User: What chemical problem does a nanobody face at this site on a FAS1 domain-containing protein from leotiomyceta?

Target: MPSPGSSITLSDVIGTERLISIFSGFTRDIDTVSQRLESSSLNTTVLAPSDTAIRELPRKPWEDPRDYAALGTNAYGGEDGEDRAHKNLRRFVEAHVVPESPWGKETKVQTVAGNTVWWEEKEGKRWVMPGSIEVETVAKSVGNGEVWIMKGVNNYA

Starting nanobody: EVQLVESGGGLVQPGGSLRLSCAASGGLSSIYRLGWFRQAPGKEREFVAAIWIDFGSPAYADSVKGRFTISADNSKNTAYLQMNSLKPEDTAVYYCAKREYGRFGDWGQGTLVTVSS

Backbone model:
């Protein structure tokens, strides 16, 4: 029988991973994801890009080249710009949230953003497909899921 | 719980400069997006500037771009708004806020900036 306070959730642990401090912060801004990570009744695999992977992106997670083309260099200024950046960030974060845990090898699922992903094991390592993104480590495994630290990012366009 | 305290407001002549500070109790490291807003009497609170703390990436309202600079110093747990070339229309109470759950909140008490000759 469950006891009060015995279940640790992803929301309790994701912020303790120093390699994913940027992505962890983003999850708190995306209400659908934040609520999912807090829920003991929903099972989730978080494909968290490392801080290094995010910093190496050619564009920031909240940026879309079409916004710049339509609105110029201040595309994300003002309240409209804040909303625009938040929508883009939501798409980025949700592309890294798999609503299944445990997530079986070679099992195709859709991320919360709707992208189809699966993972394969090669030479003792996990690779998230498509895109062949190496999983650095499975950093946490808790009552409502797991946090996987990724060496790259999923397609979020 | 993180609290934000603004300081640095005052009376300044047109063309002058001020630097506002936003001190974060509990530290800036817990804040990924911090913004400055302002409210003139009889008007709604409006966005001025915001910064992605981890990236140092700023965004500005059109009315202040080129004149104001937002920055953050994690070692001092303080964000700043450097305001140059001030105009009478910049007169307002300035607030800092942090973004959480899709919106800015946890507002400070505000600091008054008056630009008049």
């Amino acid at each position: 029988m469950p006891s009060p306070g015995s279940s640790i959730t992803l929301s309790d642990v994701i912020g303790t991973e120093r390699l994913i401090s940027i992505f962890s912060g983003f999850t708190r801004d995306i209400d659908t994801v934040s609520q999912r990570l807090e829920s003991s009744s929903l099972n989730t695999t978080v494909l968290a890009p490392s801080d290094t992977a995010i910093r190496e992106l050619p564009r920031k997670p909240w940026e879309d080249p079409r916004d710049y083309a339509a609105l110029g260099t201040n595309a994300y200024g003002g309240e409209d710009g804040e909303d625009r950046a938040h929508k883009n960030l939501r798409r980025f974060v949700e592309a890294h949230v798999v609503p299944e845990s445990p997530w079986g090898k070679e099992t195709k699922v859709q991320t919360v953003a709707g992208n189809t992903v699966w993972w394969e094991e090669k030479e003792g390592k996990r690779w998230v497909m498509p895109g062949s993104i190496e999983v650095e480590t499975v950093a946490k495994s808790v009552g409502n899921g797991e946090v996987w630290i990724m060496k790259g990012v999923n397609n979020y366009a | 719980e993180v609290q934000l305290v603004e300081s640095g407001g005052g009376l300044v002549q047109p063309g002058g400069s001020l630097r506002l500070s936003c001190a974060a109790s509990g530290g800036l490291s817990s804040i990924y997006r911090l913004g400055w807003f302002r409210q003139a009497p009889g008007k709604e609170r409006e966005f001025v500037a915001a910064i992605w703390i981890d990236f140092g990436s700023p965004a500005y309202a059109d009315s202040v771009k080129g004149r104001f600079t937002i920055s953050a110093d994690n070692s001092k747990n303080t964000a700043y708004l450097q305001m140059n070339s001030l105009k009478p229309e910049d007169t307002a109470v300035y607030y800092c806020a942090k973004r959480e759950y899709g919106r800015f909140g946890d507002w400070g008490q505000g600091t008054l900036v008056t630009v008049s000759s």

Model: It has to cover a hydrophobic patch while satisfying the charged groups beside it. With each chain numbered sequentially, the target's patch includes I22, F26, I54, W62 and L89, and its polar surface includes R28, D29, E82 and H86. The binder sets W52 and F55 of CDR2 against the patch, while its R33 and R99 pair with the acids. Every structure here, like the effect of every mutation, is inferred by computation rather than measured.

User: Would changing the binder's W to Y at position 52 and G to R at position 105 leave binding unaffected?

Model: No, predicted binding drops. Binder W52 lies against target F26, W62 and L89, whereas tyrosine reaches only W62. Position 105 has no lasting contact either way, so the smaller ring is the likelier cause. The starting design remains the current lead.

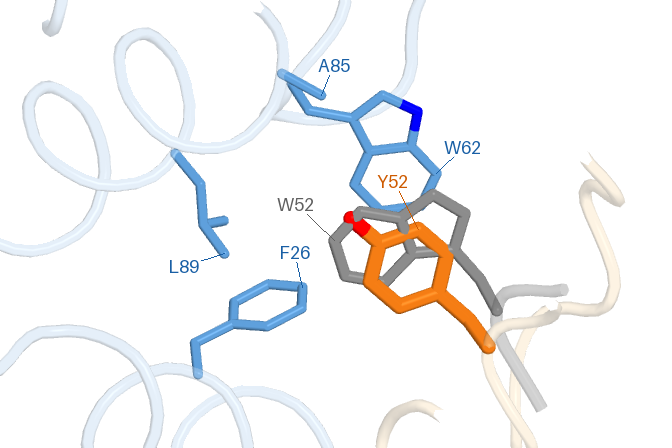
W to Y at position 52 near target F26, W62 and L89, with the old side chain gray, the new one orange and target residues blue. Here and below, any dashes link polar atoms that lie close in one sampled model; the description keeps to bonds found in a majority of the models.

User: How does binding shift, if at all, with S to A at position 30 and R to G at position 33?

Model: It shifts sharply downward in the prediction, and no reliable pose emerges. In CDR1, S30 only grazes target R28, but R33 forms a salt bridge with target E82. Losing that charge pair plausibly matters more, though the mutations are not separated.

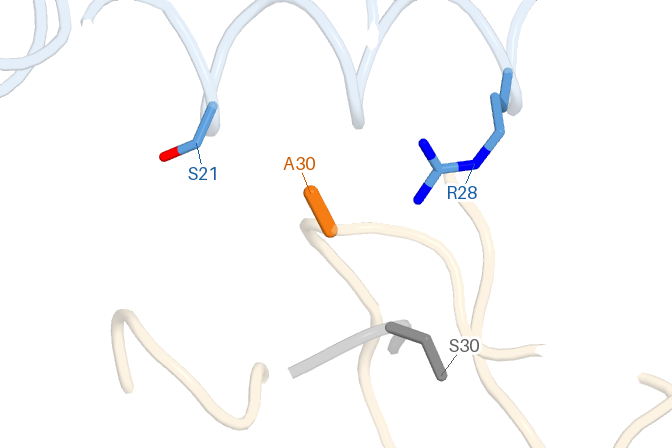
S to A at position 30, laid onto the earlier pose beside target S21 and R28.

User: Do R to N at position 103 and F to L at position 104 give stronger binding than the current lead?

Model: No, modelled binding weakens greatly, leaving the binder's placement uncertain. In the current lead's CDR3, R103 brushes target D29 and F104 rests against target E82. Leucine may cover that surface less well than a flat ring, but these modest contacts hardly explain so large a loss.

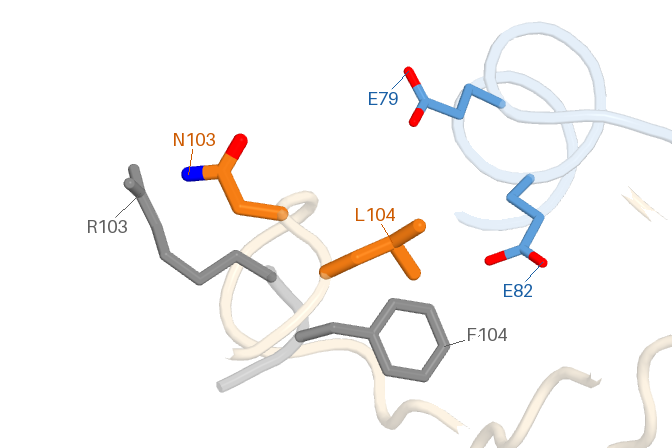
R to N at position 103 and F to L at position 104, near target E79 and E82.

User: Is binding unchanged by Y to F at position 32 with W to N at position 52?

Model: No, it is predicted to fall steeply, with no dependable pose. Binder Y32 touches target G25 and hydrogen-bonds to target D29, and phenylalanine lacks its donor hydroxyl. Asparagine meanwhile puts a small polar group where W52 covers the hydrophobic patch. Either could be costly.

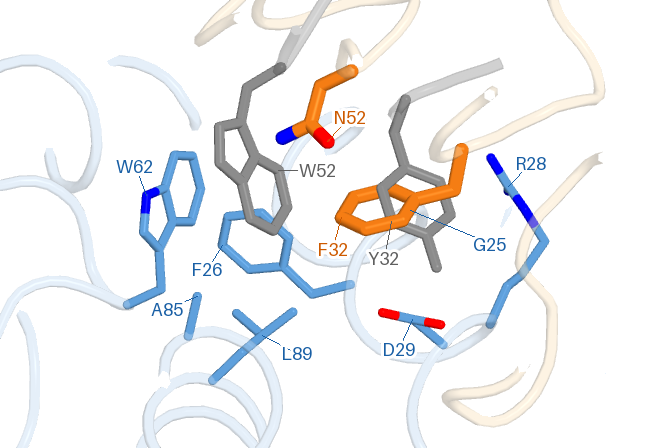
Y to F at position 32 and W to N at position 52, near target G25, D29, W62 and L89.

User: Which way, if any, does binding move with A to I at position 59 and R to K at position 99?

Model: Computed binding moves far downward, and the complex has no clear arrangement. Binder R99 bridges target D29 and E82 while lying against target H86. Lysine keeps the charge but lacks the broad guanidinium group suited to spanning two acids. Isoleucine might also crowd target Y76 and G77, which binder A59 just reaches.

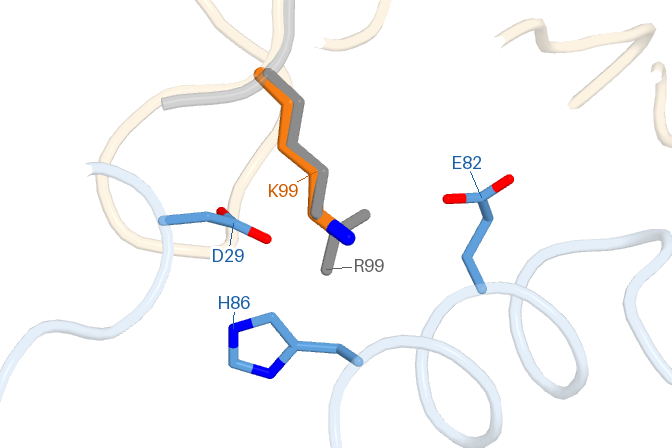
R to K at position 99, laid onto the earlier pose beside target D29, E82 and H86.

User: Does a variant with W to Y at position 52, Y to R at position 101 and R to K at position 103 bind more strongly?

Model: No, predicted binding weakens. Binder R101 keeps the backbone bond to target R28 and adds a hydrogen bond to target S34 and a salt bridge to target E38, while K103 holds no steady contact. However, Y52 again loses target F26 and L89, and other binder contacts with target I22 and N74 disappear. These losses may outweigh the gains.

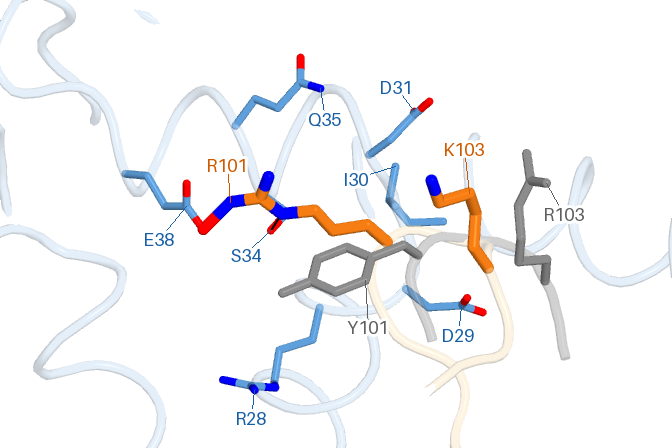
Y to R at position 101 and R to K at position 103, near target R28, D31, S34 and E38.

User: Would Y to R at position 32, S to L at position 57 and F to L at position 104 leave binding as it is?

Model: No, a large drop is expected, and no trustworthy pose remains. The variant alters three contacts together: binder Y32 with target D29, binder S57 with target W62, and binder F104 with target E82. The blame cannot be divided among them.

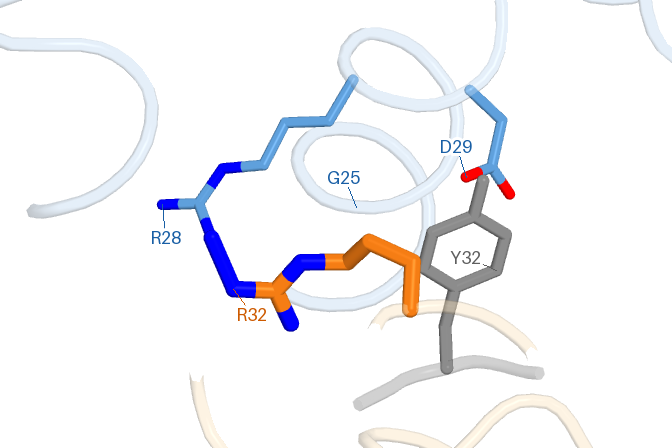
Y to R at position 32, near target G25, R28 and D29.

User: How does binding respond to Y to R at position 101 with R to T at position 103?

Model: It shifts upward in the prediction, and this variant becomes the current lead. Binder Y101 rests on target S34. Arginine hydrogen-bonds to that serine, lies against target D31 and forms a salt bridge with target E38, while preserving the backbone bond to target R28. T103 gives up only a glancing contact with target D29. A long cation seems to suit this acidic area, which suggests that Y52 holds back the earlier R101 variant, although position 103 differs too.

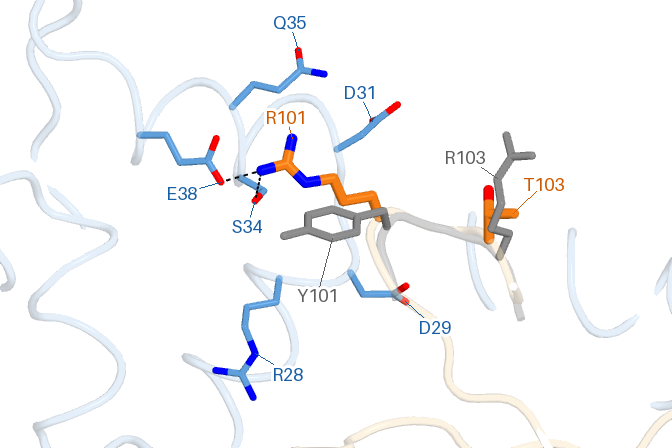
Y to R at position 101 and R to T at position 103, near target D31, S34 and E38.

User: Do W to Y at position 52 and F to M at position 55 improve on the current lead?

Model: No, modelled binding is much weaker. Methionine reaches the same target residues as F55, namely I22, F26, I54, K60 and W62, though a flexible chain may fill that space less snugly than a ring. Y52 retains only target W62, and binder D54 loses target I22 and R55.

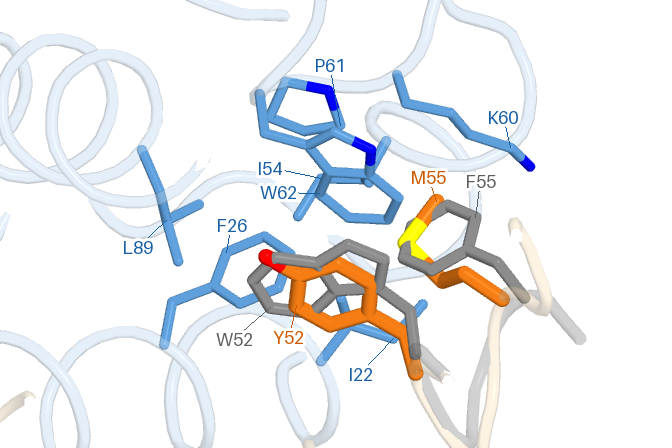
F to M at position 55 and W to Y at position 52, near target I22, F26, W62 and L89.

User: Is binding unaffected by W to Y at position 52 with G to S at position 102?

Model: No, computed binding falls heavily, with no settled pose. The backbone of binder G102 hydrogen-bonds to target D29, so serine adds a side chain very close to the target. Since Y52 already accompanies several losses, this variant says little about serine itself.

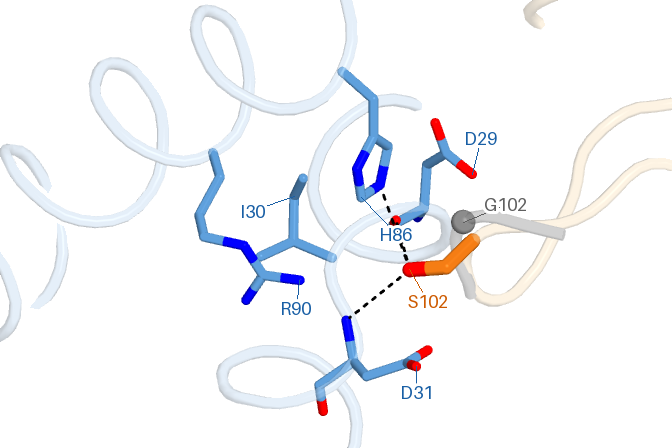
G to S at position 102, near target D29, D31, H86 and R90.

User: What happens to binding with S to Y at position 30 and Y to H at position 32?

Model: It is predicted to rise substantially, and both mutations join the current lead. Y30 keeps the backbone hydrogen bond that S30 makes to target R28 in the preceding lead. H32 still touches target G25 and hydrogen-bonds to target D29, but gives up tyrosine's contact with target R28 and its bonds to the target backbone. Binder W52 also loses target F26. The contacts do not explain this gain.

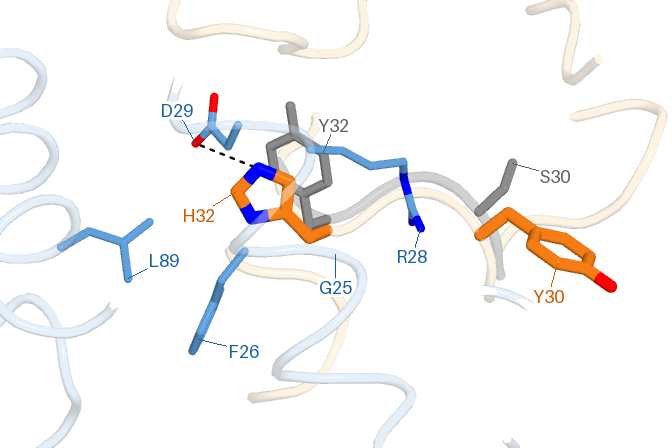
Y to H at position 32 and S to Y at position 30, near target G25, R28 and D29.

User: Does stronger binding result from Y to D at position 30 with W to Y at position 52?

Model: No, expected binding weakens markedly. Binder D30 preserves the backbone bond to target R28, though it brings a negative charge toward a largely acidic surface. Y52 loses target L89, again suggesting that tyrosine cannot span the patch as tryptophan does.

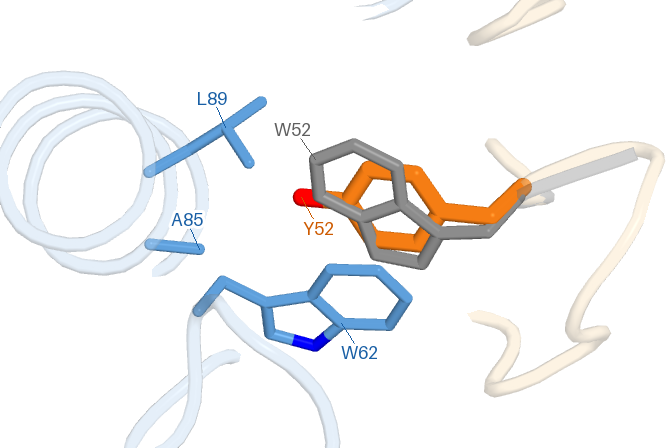
W to Y at position 52, near target W62, A85 and L89.

User: Would F to V at position 55 and G to F at position 102 leave binding the same?

Model: No, predicted binding drops sharply, and the binder cannot be placed reliably. Valine is probably too short to cover what F55 covers between target I22 and W62. Phenylalanine may also be too bulky where CDR3 meets target D29.

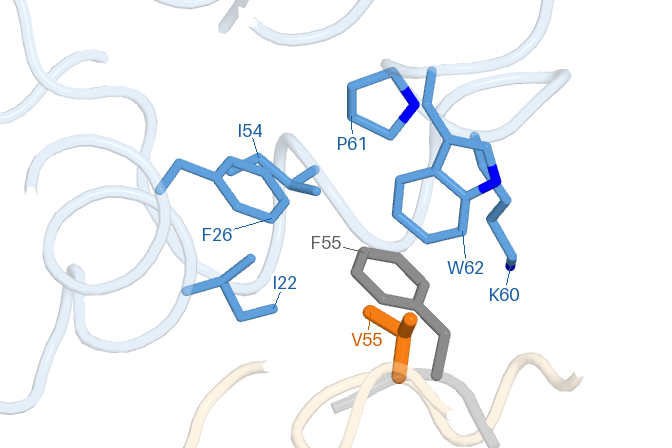
F to V at position 55, near target I22, F26, I54, K60 and W62.

User: How does binding shift, if at all, with H to Y at position 32 and W to Y at position 52?

Model: Modelled binding shifts far downward. The restored Y32 touches target D29 but lacks histidine's hydrogen bond to it and its contact with target G25. Y52 loses target L89, and binder D54 and F55 lose target I22 and F26 respectively. Both loops appear less well seated.

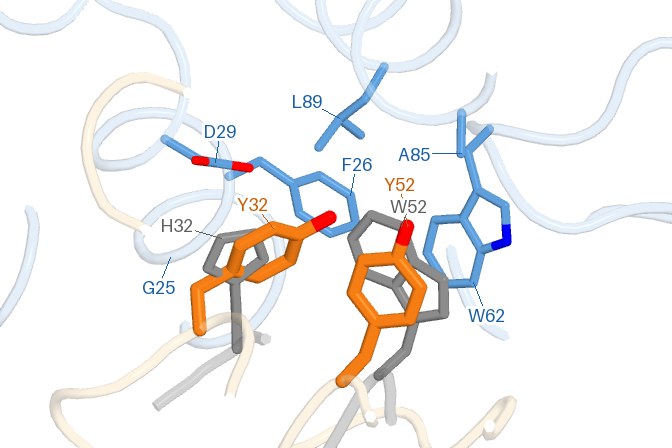
H to Y at position 32 and W to Y at position 52, near target G25, D29, W62 and L89.

User: Do W to I at position 52 and D to R at position 54 strengthen binding?

Model: No, it is computed to be far weaker, without a credible pose. Isoleucine is hydrophobic but lacks the broad ring that reaches target W62 and L89. Binder D54 touches target I22 and bonds through its backbone to target R55, so arginine there may meet charge repulsion.

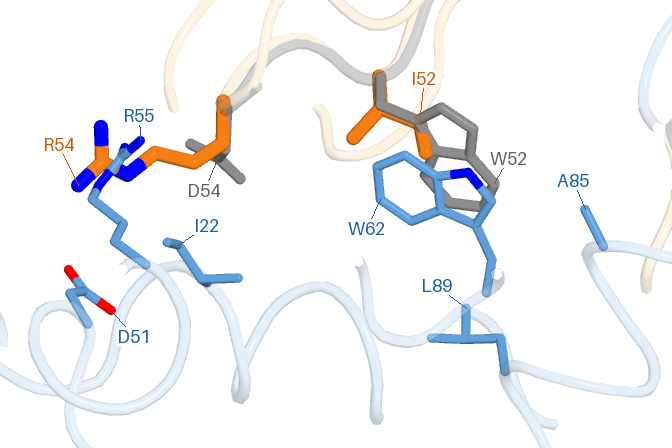
D to R at position 54 and W to I at position 52, laid onto the earlier pose beside target I22, R55, W62 and L89.

User: Is binding indifferent to D to E at position 54, R to K at position 99 and F to E at position 104?

Model: No, a steep fall is predicted. New salt bridges join binder E54 to target R55 and binder E100 to target R28. But K99 holds only target E82, losing D29 and H86, and E104 has no stable contact, perhaps because target E82 repels it. Binder F47 also comes away from target G78 and E82. The added charge pairs apparently cannot make up for these losses.

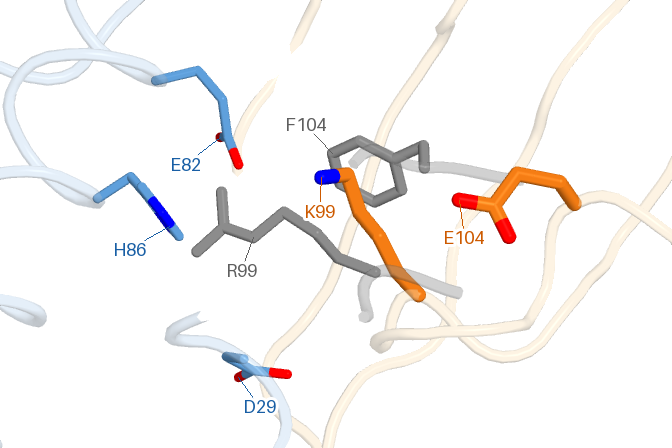
R to K at position 99 and F to E at position 104, near target D29, E82 and H86.

User: How does binding change with R to K at position 101, G to S at position 102 and F to W at position 104?

Model: Predicted binding shifts upward, and all three mutations are kept. K101 retains the salt bridge to target E38 but loses the hydrogen bond to target S34, and W104, like F104, only skims target E82. S102 keeps glycine's backbone bonds to target D29 and adds hydrogen bonds to target D31, H86 and R90. Nearby, binder R99 trades its bridge to target E82 for a hydrogen bond to target H86. Serine's small hydroxyl is the likeliest source of the gain, though no variant isolates it.

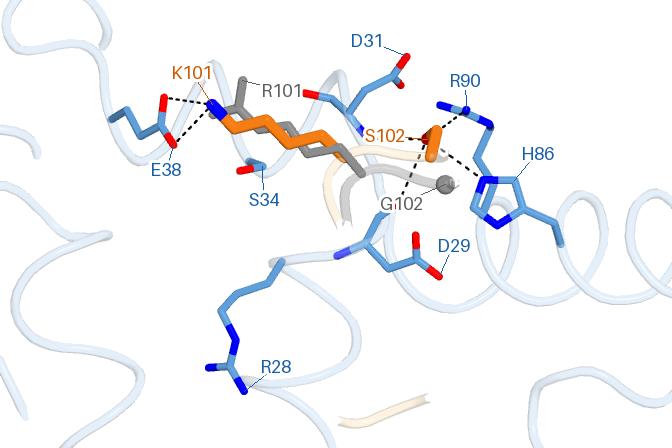
R to K at position 101 and G to S at position 102, near target D29, D31, E38, H86 and R90.

User: Which design comes out best overall?

Model: That latest variant, which is predicted to bind far better than the start. It carries Y30, H32, K101, S102, T103 and W104.

Final nanobody: EVQLVESGGGLVQPGGSLRLSCAASGGLSYIHRLGWFRQAPGKEREFVAAIWIDFGSPAYADSVKGRFTISADNSKNTAYLQMNSLKPEDTAVYYCAKREKSTWGDWGQGTLVTVSS

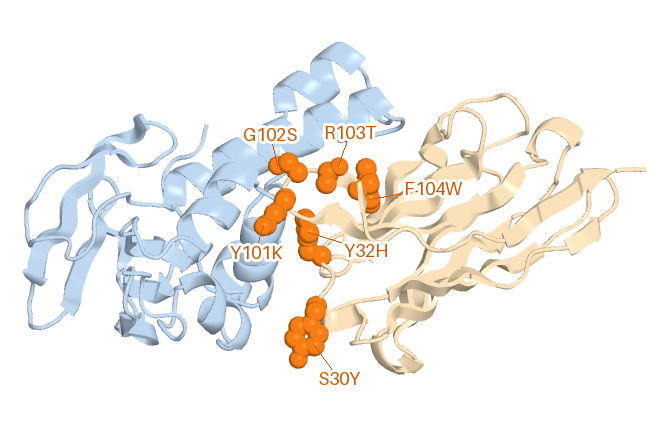
The whole final complex, with the target pale blue, the binder pale orange and side chains that differ from the start as orange spheres.

User: What does this target want from a binder?

Model: The predictions favor large aromatics on the hydrophobic patch, with binder W52 against target W62 and L89, and F55 beside it. Every variant replacing W52 fares worse, even with tyrosine, although each carries other mutations too.

On the polar surface, they favor binder R33 facing target E82, R99 facing target D29, and arginine or lysine at position 101 reaching target E38. They also favor compact hydrogen-bonding side chains around target D29: histidine at binder position 32, accompanied by Y30, and serine at 102, accompanied by K101 and W104.

Judging from combined mutations, the changes to avoid are smaller side chains at binder positions 52 and 55, glycine at 33, lysine at 99, a bulky ring at 102, and leucine or glutamate at 104.